# Side-chain replacements in a minibinder against a Pyricularia RNase III domain-containing protein

The target is an RNase III domain-containing protein from Pyricularia, possibly a single domain of it.

Target sequence: MSQAIEGIQTKIGHTFGNQRLCDEALTAAGVTLRMSATSQVHHLDGNAALALIGDGILQIGVGLRSRGLGESKGEASDRLKNIVSNKNLASIFDTAQLGPHVIGNPSQWGAISAKTKATVVEALLGAVYVDAGIEAAFAVMRHLQIE

Starting binder: SDKEVKLWKEIIEFVVDNPSAILKIVFHPKNKKALKTFLKVAEEYAKENPNKKIDIIIKELKELLKKGLDEDTKEKILDKANKKLKKVEDDDDD

The two are predicted to dock like this:
């Protein structure tokens, strides 16, 4: 596939007004980055703040879906656990072919871990929310088939 | 927007018993608009649906709006809100 060329915005179904949010979401924790305005920048937390927001978006979006389906409390809890698991979010990451866009830890240390993949998905949802609000974040969830 | 306000009403009805997720979203440090929209909708909801948990959330978010959205203030208010929400659950069960 033409992975290096296809844009992140097409892959997640969102056009950022503030591209720096997208770049932040794609930045793995603990990464040292070079920026044109500085020789080197340490991003100790990387995308963690955005991922925390994305975790909240996932919980609400999945919960509203479970309510719409009439699921019991136990069914909704099990469904949420499965959807937000590192395994499932890493699968979403791979299906959307997000790997080429991750900043800081690509093939240099082997394959991207499932946790890093999941965190990027969460951080992208958080970034979309900050950029364009909760309706836009839920639209990205639908585009990525996070249900 | 009007769509976002309607969506927030649905969210409030869902997460009254699960407030941690909504606190993560409405405590965004760079977007006071989401916080103000949530407070407007939550206050209208609380008028018709008395609930100790939503009252605590409204109170703490108003404090956040007054004090500013830096990370230290956000963490303090979130911590305080979570403690009060836990206390309400414990007291009601007793």
């Amino acid at each position: 596939m033409s992975q290096a060329i296809e844009g992140i915005q097409t892959k997640i179904g969102h056009t950022f007004g503030n591209q720096r949010l997208c770049d932040e979401a794609l930045t793995a924790a603990g990464v040292t980055l070079r920026m044109s305005a500085t020789s080197q920048v340490h991003h100790l937390d990387g995308n963690a703040a955005l991922a925390l927001i994305g975790d909240g978006i996932l919980q609400i979006g999945v919960g509203l879906r479970s309510r719409g389906l009439g699921e019991s409390k136990g069914e909704a809890s099990d469904r949420l656990k499965n959807i937000v698991s590192n395994k499932n979010l890493a699968s979403i990451f791979d299906t959307a072919q997000l790997g080429p866009h991750v900043i800081g830890n690509p093939s240099q240390w082997g394959a991207i871990s499932a946790k890093t993949k999941a965190t990027v998905v969460e951080a992208l949802l958080g970034a979309v929310y900050v950029d364009a609000g909760i309706e836009a974040a839920f639209a990205v969830m639908r585009h990525l088939q996070i249900e | 927007s009007d769509k976002e306000v309607k969506l927030w009403k649905e969210i409030i009805e869902f997460v009254v018993d699960n407030p941690s997720a909504i606190l993560k979203i409405v405590f965004h440090p760079k977007n006071k608009k989401a916080l103000k929209t949530f407070l407007k909708v939550a206050e209208e909801y609380a008028k018709e649906n008395p609930n100790k948990k939503i009252d605590i959330i409204i109170k703490e978010l108003k404090e956040l709006l007054k004090k500013g959205l830096d990370e230290d203030t956000k963490e303090k208010i979130l911590d305080k809100a979570n403690k009060k929400l836990k206390k309400v659950e414990d007291d009601d069960d007793d």

All structures and binding effects here are model predictions, and experiments might show something different.

## Trial 1: L7I+E10W+F14L+K24Q

With L7I+E10W+F14L+K24Q, predicted binding drops. The replacements reshape the binder's first helix and remove a positive charge from its second. Neither the variant nor its parent, the starting design, docks convincingly, so there are no contacts to explain the loss. The parent stays.

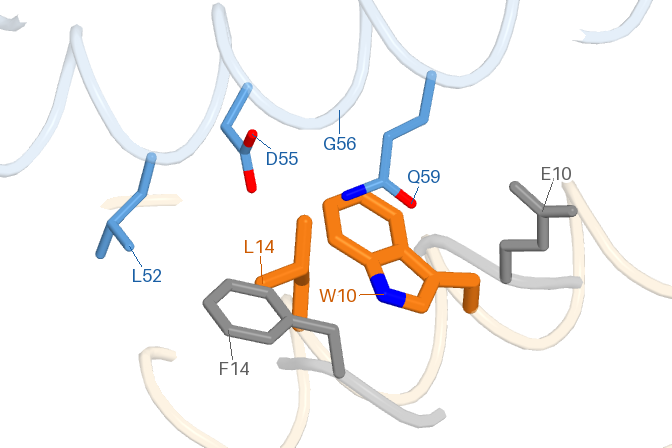
F14L and E10W near target L52, D55, G56 and Q59, with the old binder laid onto the new pose; old side chains are gray, new ones orange and target residues blue. Throughout, dashed lines are the polar contacts of just the one model drawn; the text counts only contacts that most of the models share.

## Trial 2: E4N

E4N is predicted to impair binding. It exchanges an acid near the start of helix 1 for a shorter, neutral amide. The binder still has no reliable placement, which leaves the cause open, and E4 is kept.

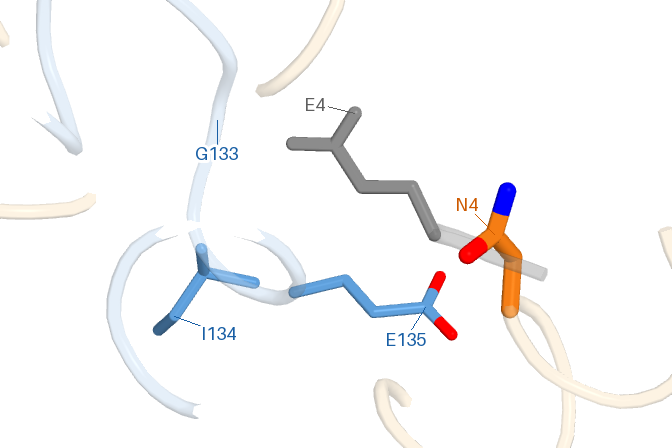
E4N beside target G133, I134 and E135.

## Trial 3: I25L

Should I25L be adopted, the target is expected to be held about as tightly as before. Leucine keeps the size and hydrophobicity of this helix 2 residue and only moves the branch point. The pose remains uncertain, and the parent is unchanged.

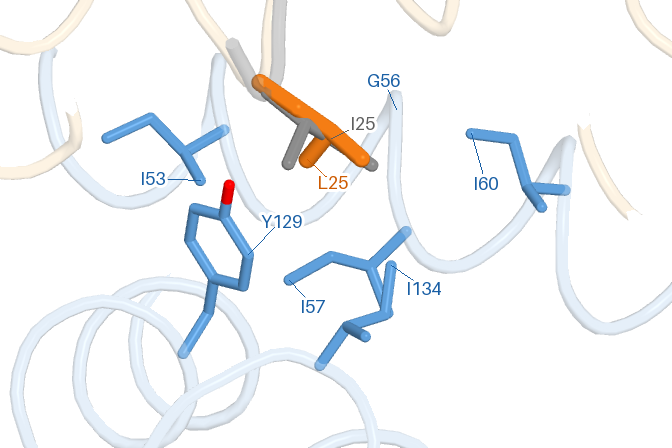
I25L with target I53, G56, I57, I60, Y129 and I134.

## Trial 4: E13Q+F14D

Modelled binding falls with E13Q+F14D. Helix 1 loses a charge at position 13 and trades an aromatic ring for a carboxylate at 14. Giving up the ring could cost hydrophobic surface, but without a dependable pose that is a guess. Neither replacement is kept.

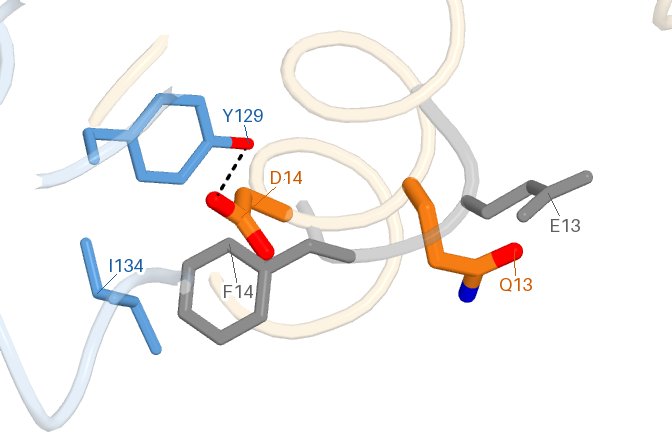
F14D and E13Q near target Y129 and I134, with the old binder laid onto the new pose.

## Trial 5: I11R+N31F

I11R+N31F likely weakens binding in the model. A long cation replaces a hydrophobic residue in helix 1, and an aromatic ring enters the loop after helix 2. Again the complex is too uncertain to assign a cause, and the parent stands.

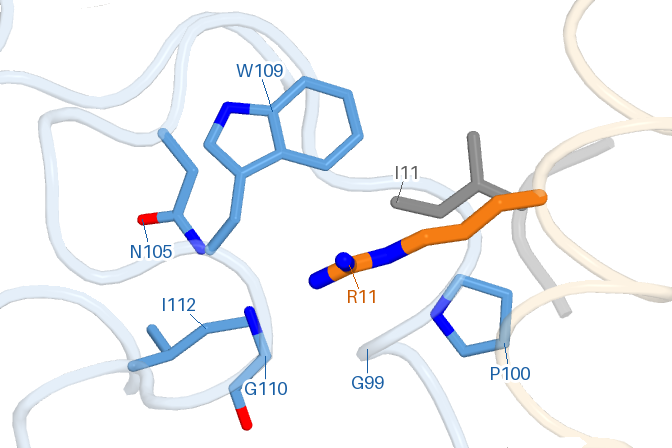
I11R near target G99, P100, N105, W109, G110 and I112, with the old binder laid onto the new pose.

## Trial 6: K3D+I25K

If K3D+I25K is adopted, the predicted hold on the target loosens. The pair reverses a charge near the binder's N terminus and makes position 25 cationic. No trustworthy interface forms to show which matters, and both are discarded.

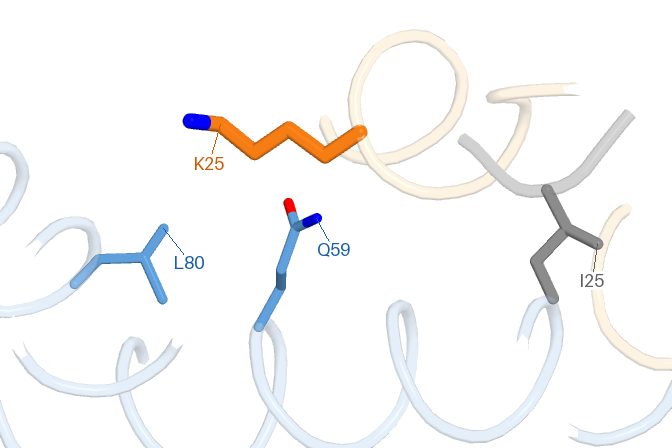
I25K near target Q59 and L80, with the old binder laid onto the new pose.

## Trial 7: K3E+A21E+I22L+I25K

With K3E+A21E+I22L+I25K, computed binding declines, and the binder remains poorly placed. As in trial 6, position 3 becomes acidic and position 25 becomes lysine, so the two losses cannot separate those changes. The starting design is still the parent.

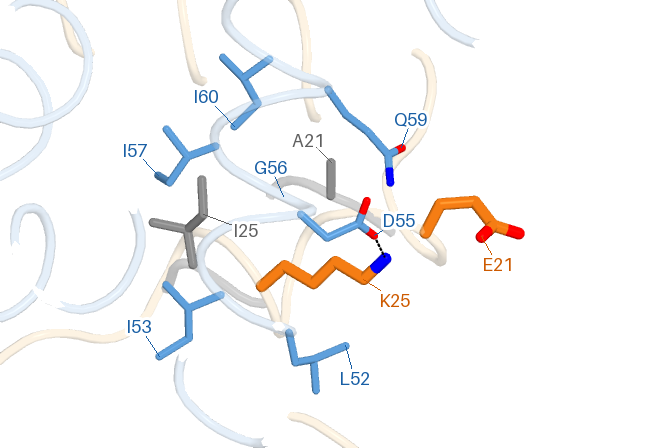
I25K and A21E with target L52, I53, D55, G56, I57, Q59 and I60.

## Trial 8: V5E+I25V

V5E+I25V is predicted to improve binding, and the binder now docks in a defined way. Its V25 sits against target G56, I57, I60 and Y129, and the main chain of V25 hydrogen-bonds to that tyrosine. Binder E5 makes no persistent contact.

Target G56 has no side chain, so a neighbouring helix can come very close. Valine, one carbon smaller than isoleucine or leucine, may fit this shallow, nonpolar spot where they do not, and lysine would bring a charge into it. That is an inference, since E5 arrives at the same time and could act indirectly. This variant becomes the parent.

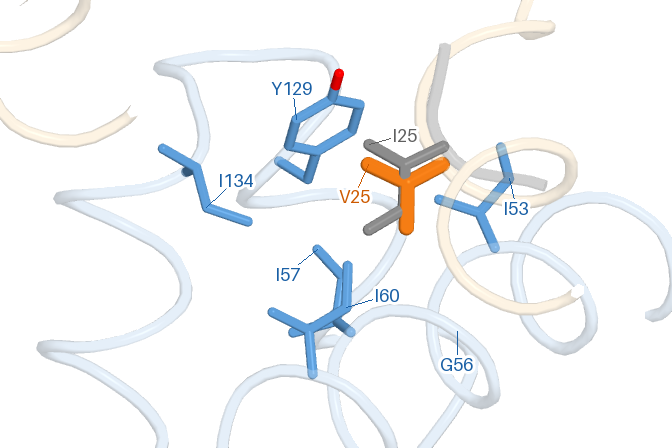
I25V with target I53, G56, I57, I60, Y129 and I134.

## Trial 9: I11L

Should I11L be adopted, the target is expected to be held far more weakly. In the parent, binder I11 rests on target L64; with leucine, the whole pose becomes unreliable. The two residues are isomers, so the likely issue is shape, with branching at the gamma carbon fitting less well here. The lost contact alone hardly explains so large an effect. I11 stays.

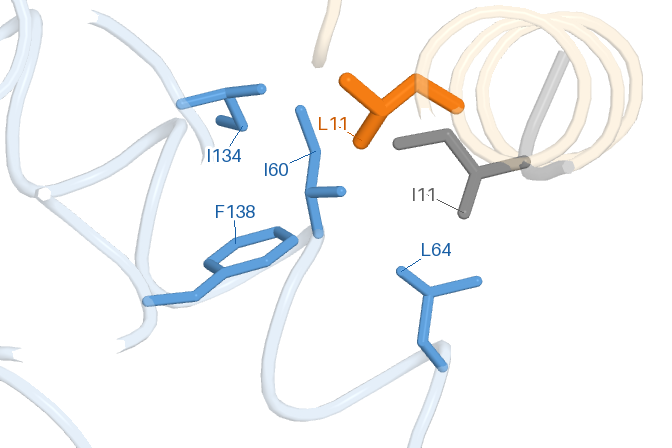
I11L with target I60, L64, I134 and F138, the variant laid onto the earlier design's pose.

## Trial 10: I22Y

With I22Y, predicted binding rises. Binder I22, in helix 2, only grazes target I60, whereas tyrosine lies against both Q59 and I60. Its longer reach and flat ring with a polar tip plausibly suit a surface that is part amide and part hydrocarbon.

Other contacts shift too. Binder I11 gains target I60, binder K24 gains target I53, and binder K30 gains target A132. Binder E4 loses its contact with target G133 and its hydrogen bonds to the main chain of I134 and E135. Some of the benefit may therefore come from the binder resettling. Y22 is carried forward.

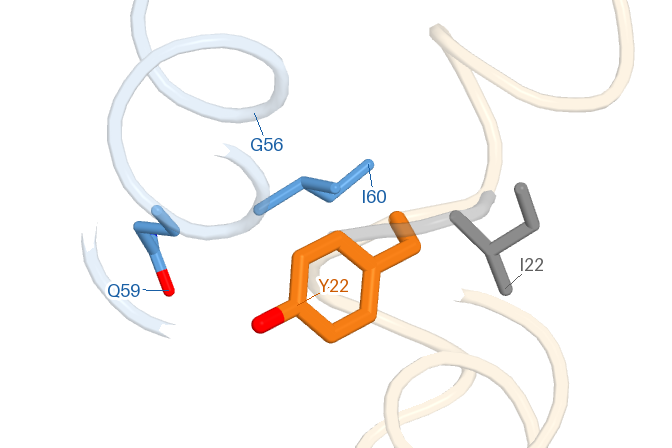
I22Y beside target G56, Q59 and I60.

## Trial 11: V16K+K30P

V16K+K30P is predicted to improve binding by a large margin. Binder position 16 has no lasting target contact as either valine or lysine. In the loop after helix 2, K30 lies against target D131 and A132, while P30 meets V130, A132 and G133. Proline restricts the backbone and offers a compact nonpolar ring, so it may hold the loop in a shape that fits the end of this target helix.

Binder S1 also gains a hydrogen bond to target E135, while binder L7 leaves target I134 and binder E13 loses its salt bridge to target R67. Proline is the more obvious explanation, but it is not tested alone. Both replacements join the parent.

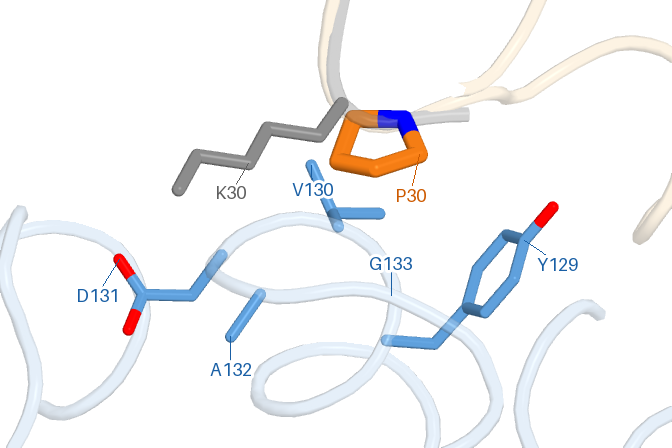
K30P with target Y129, V130, D131, A132 and G133.

## Trial 12: T73A

With T73A adopted, the target should be held about equally tightly, according to the model. Neither residue at this helix 5 position stays in touch with the target, which fits the neutral result. Binder E4 loses contact with target I134 at no evident cost. The parent keeps T73.

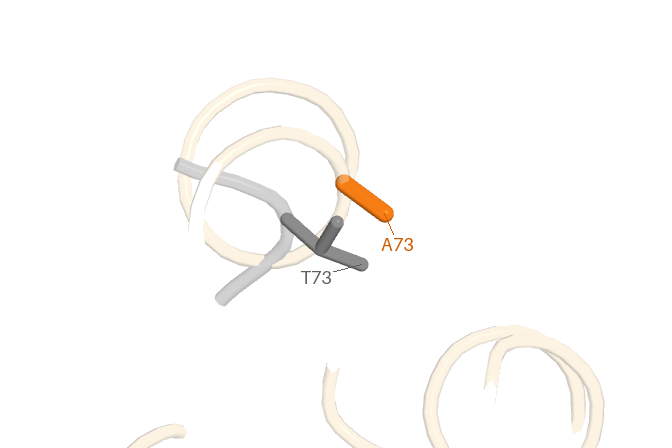
T73A, with no target residue close enough to be drawn.

## Trial 13: E4D+I11K

Computed binding falls sharply with E4D+I11K, and the defined pose is lost. In the parent, binder E4 touches target I134, and binder I11 sits among target I60, L64 and I134. Lysine would put a positive charge on that hydrophobic patch, near target R67, which makes it a plausible culprit. The shorter acid at position 4 may also contribute. Both are rejected.

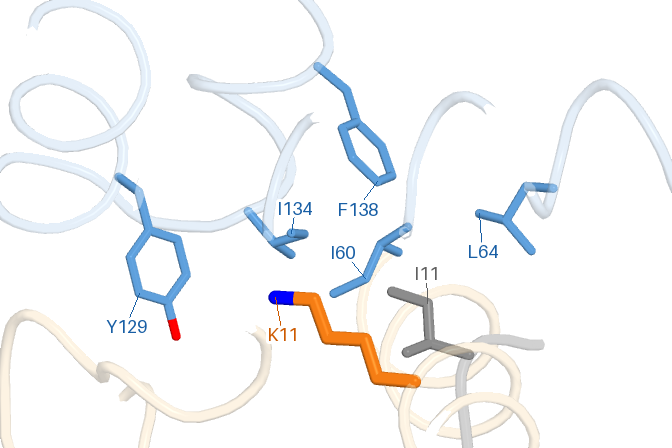
I11K with target I60, L64, Y129, I134 and F138, the variant laid onto the earlier design's pose.

## Trial 14: K3R+I11E

K3R+I11E is expected to make little difference to binding. Binder K3 touches target E135 but lies near the like charge of target R142; R3 forms a salt bridge with E135. Binder E11 gives up isoleucine's contact with target I134, yet still rests on I60 and L64 and pairs with R67. Binder L7 gains target L64 and I134, binder P30 gains target Y129, and binder F14 loses target G63.

Position 11 can therefore carry a charge, at least alongside R3. Glutamate's methylenes may cover the patch while its carboxylate reaches the arginine, a compensation unavailable to lysine or leucine. With no net gain, the parent stays.

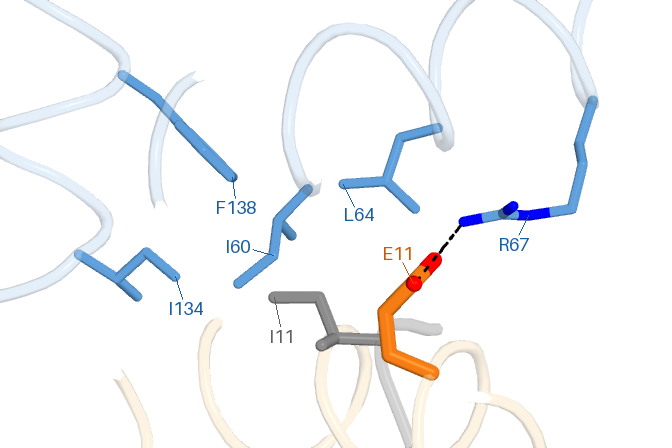
I11E with target I60, L64, R67, I134 and F138.

## Trial 15: Y22T+P30W

Should Y22T+P30W be adopted, a much weaker hold on the target is predicted. Binder T22 loses tyrosine's contact with target Q59 and only brushes I60. Binder W30 keeps target V130 but loses A132 and G133. Binder S1 also loses its hydrogen bond to target E135, and binder I11 leaves target L64.

A new salt bridge from binder K24 to target D55, and contact between binder L7 and target I134, do not make up the difference. Threonine may be too short and tryptophan too bulky, though their shares cannot be separated. Y22 and P30 remain.

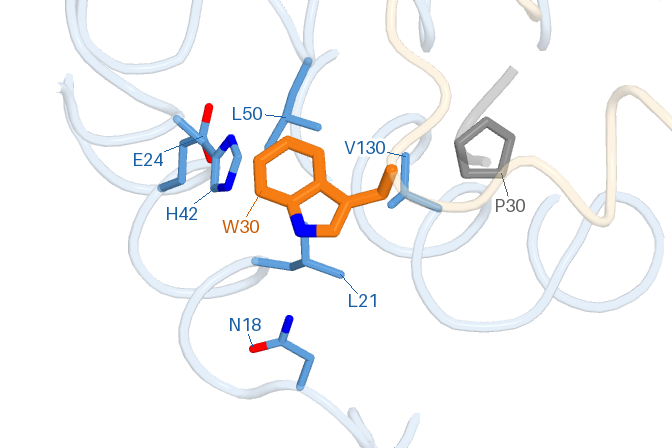
P30W near target N18, L21, E24, H42, L50 and V130, with the old binder laid onto the new pose.

## Trial 16: E4F+Y22F+K24I+P30V

With E4F+Y22F+K24I+P30V, modelled binding drops steeply and the binder no longer docks reliably. All the replaced residues touch the target in the parent: E4 at I134, Y22 at Q59 and I60, K24 at L52, and P30 at V130, A132 and G133. The variant removes charges, a hydroxyl and proline's backbone restraint together, so no single cause stands out. Added hydrophobicity is evidently not enough, and the parent is retained.

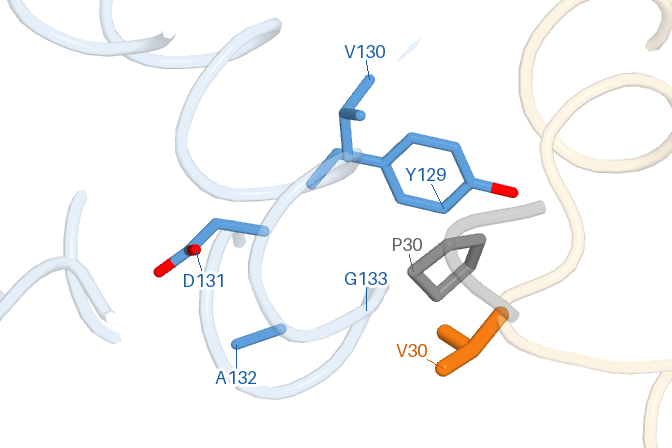
P30V with target Y129, V130, D131, A132 and G133.

## Trial 17: E13D+D72K+L78R+L85V

E13D+D72K+L78R+L85V is expected to strengthen binding. Binder E13 makes only glancing contact with target R67, whereas D13 forms a salt bridge with it, perhaps because the shorter side chain places its carboxylate better. In helix 5, positions 72 and 85 stay clear of the target before and after, and R78 newly grazes target L52.

Binder L7 gains target I134 and binder E10 gains target L64, although binder K16 now sits near the like charge of R67. Binder S1 loses its hydrogen bond to target E135, binder I11 loses target L64, and binder P30 loses target G133. The salt bridge is the clearest gain, but helix 5 could matter through the fold. The whole set passes into the parent.

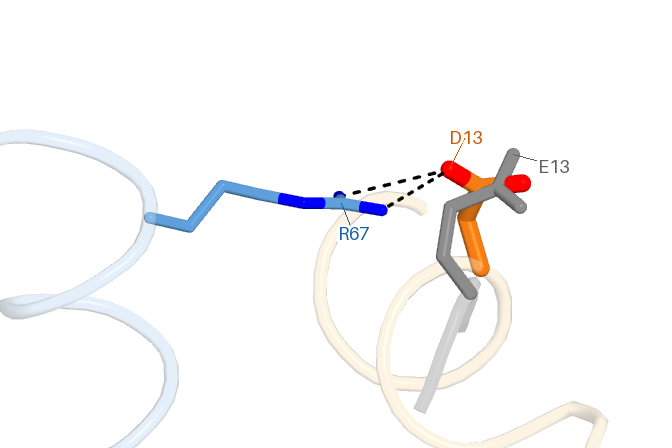
E13D beside target R67.

## Trial 18: E10M+F14Q+Y22F+V25I

If E10M+F14Q+Y22F+V25I is adopted, the target is predicted to be held more weakly. Binder M10 touches target L64 as E10 does. Binder Q14 keeps phenylalanine's contacts with target G63 and L64 and adds hydrogen bonds to the main chain of I60 and L64. Position 22 only skims target I60 with either ring, and binder I25 retains valine's contacts while adding target I53.

Elsewhere, binder L7 moves from target I134 to E135, binder I11 gains I134, and binder P30 loses target Y129. Binder K3 approaches the like charge of target R142, while binder K16 moves away from target R67. These contacts do not clearly explain the loss, though it agrees with the suggestion from trial 8 that valine fits position 25 better. The parent stays.

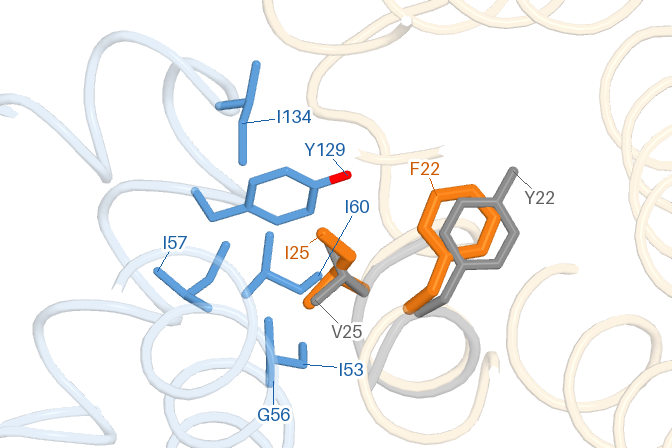
V25I and Y22F with target I53, G56, I57, I60, Y129 and I134.

## The final design

The best design comes from trial 17 and carries V5E+E13D+V16K+I22Y+I25V+K30P+D72K+L78R+L85V. It has a confidently modelled interface and is predicted to bind far better than the start.

Final binder: SDKEEKLWKEIIDFVKDNPSAYLKVVFHPPNKKALKTFLKVAEEYAKENPNKKIDIIIKELKELLKKGLDEKTKEKIRDKANKKVKKVEDDDDD

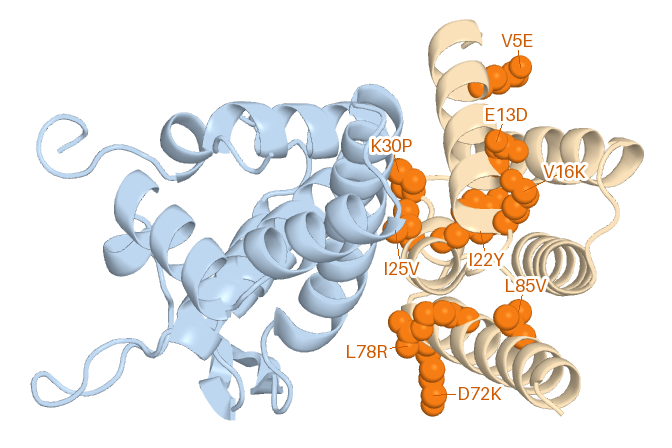
The whole final complex, with the target pale blue, the binder pale orange and side chains that differ from the start as orange spheres.

## What this target wants

The predictions favor two binder helices and the following loop covering a largely hydrophobic, helical surface. On helix 2, they favor small nonpolar side chains opposite target G56: A21, which also meets target Q59 and I60, and V25, which meets target I57, I60 and Y129. Binder K24 lies along target L52 and G56 and pairs with D55. Tyrosine at 22 helps when introduced, although its final contact is slight. In the loop, H28 rests on target I53 and the compact P30 on target Y129.

On helix 1, hydrophobic residues carry the packing: L7 on target I134 and F138, W8 on I134, I11 on I60, and F14 on G63 and L64. Binder E10 also leans on target L64. An acid within reach of target R67 appears welcome, as with D13, or E11 in the presence of R3.

The clearest replacement to avoid is leucine at 11. Variants with a cation at 11 or 25, aspartate or glutamine at 14, threonine or phenylalanine at 22, or tryptophan or valine at 30 also fare worse, though always with other changes. Like charges remain between binder E4 and target E135 and between binder K16 and target R67, but every variant that replaces E4 is predicted to bind more weakly, so relieving such a pairing need not help.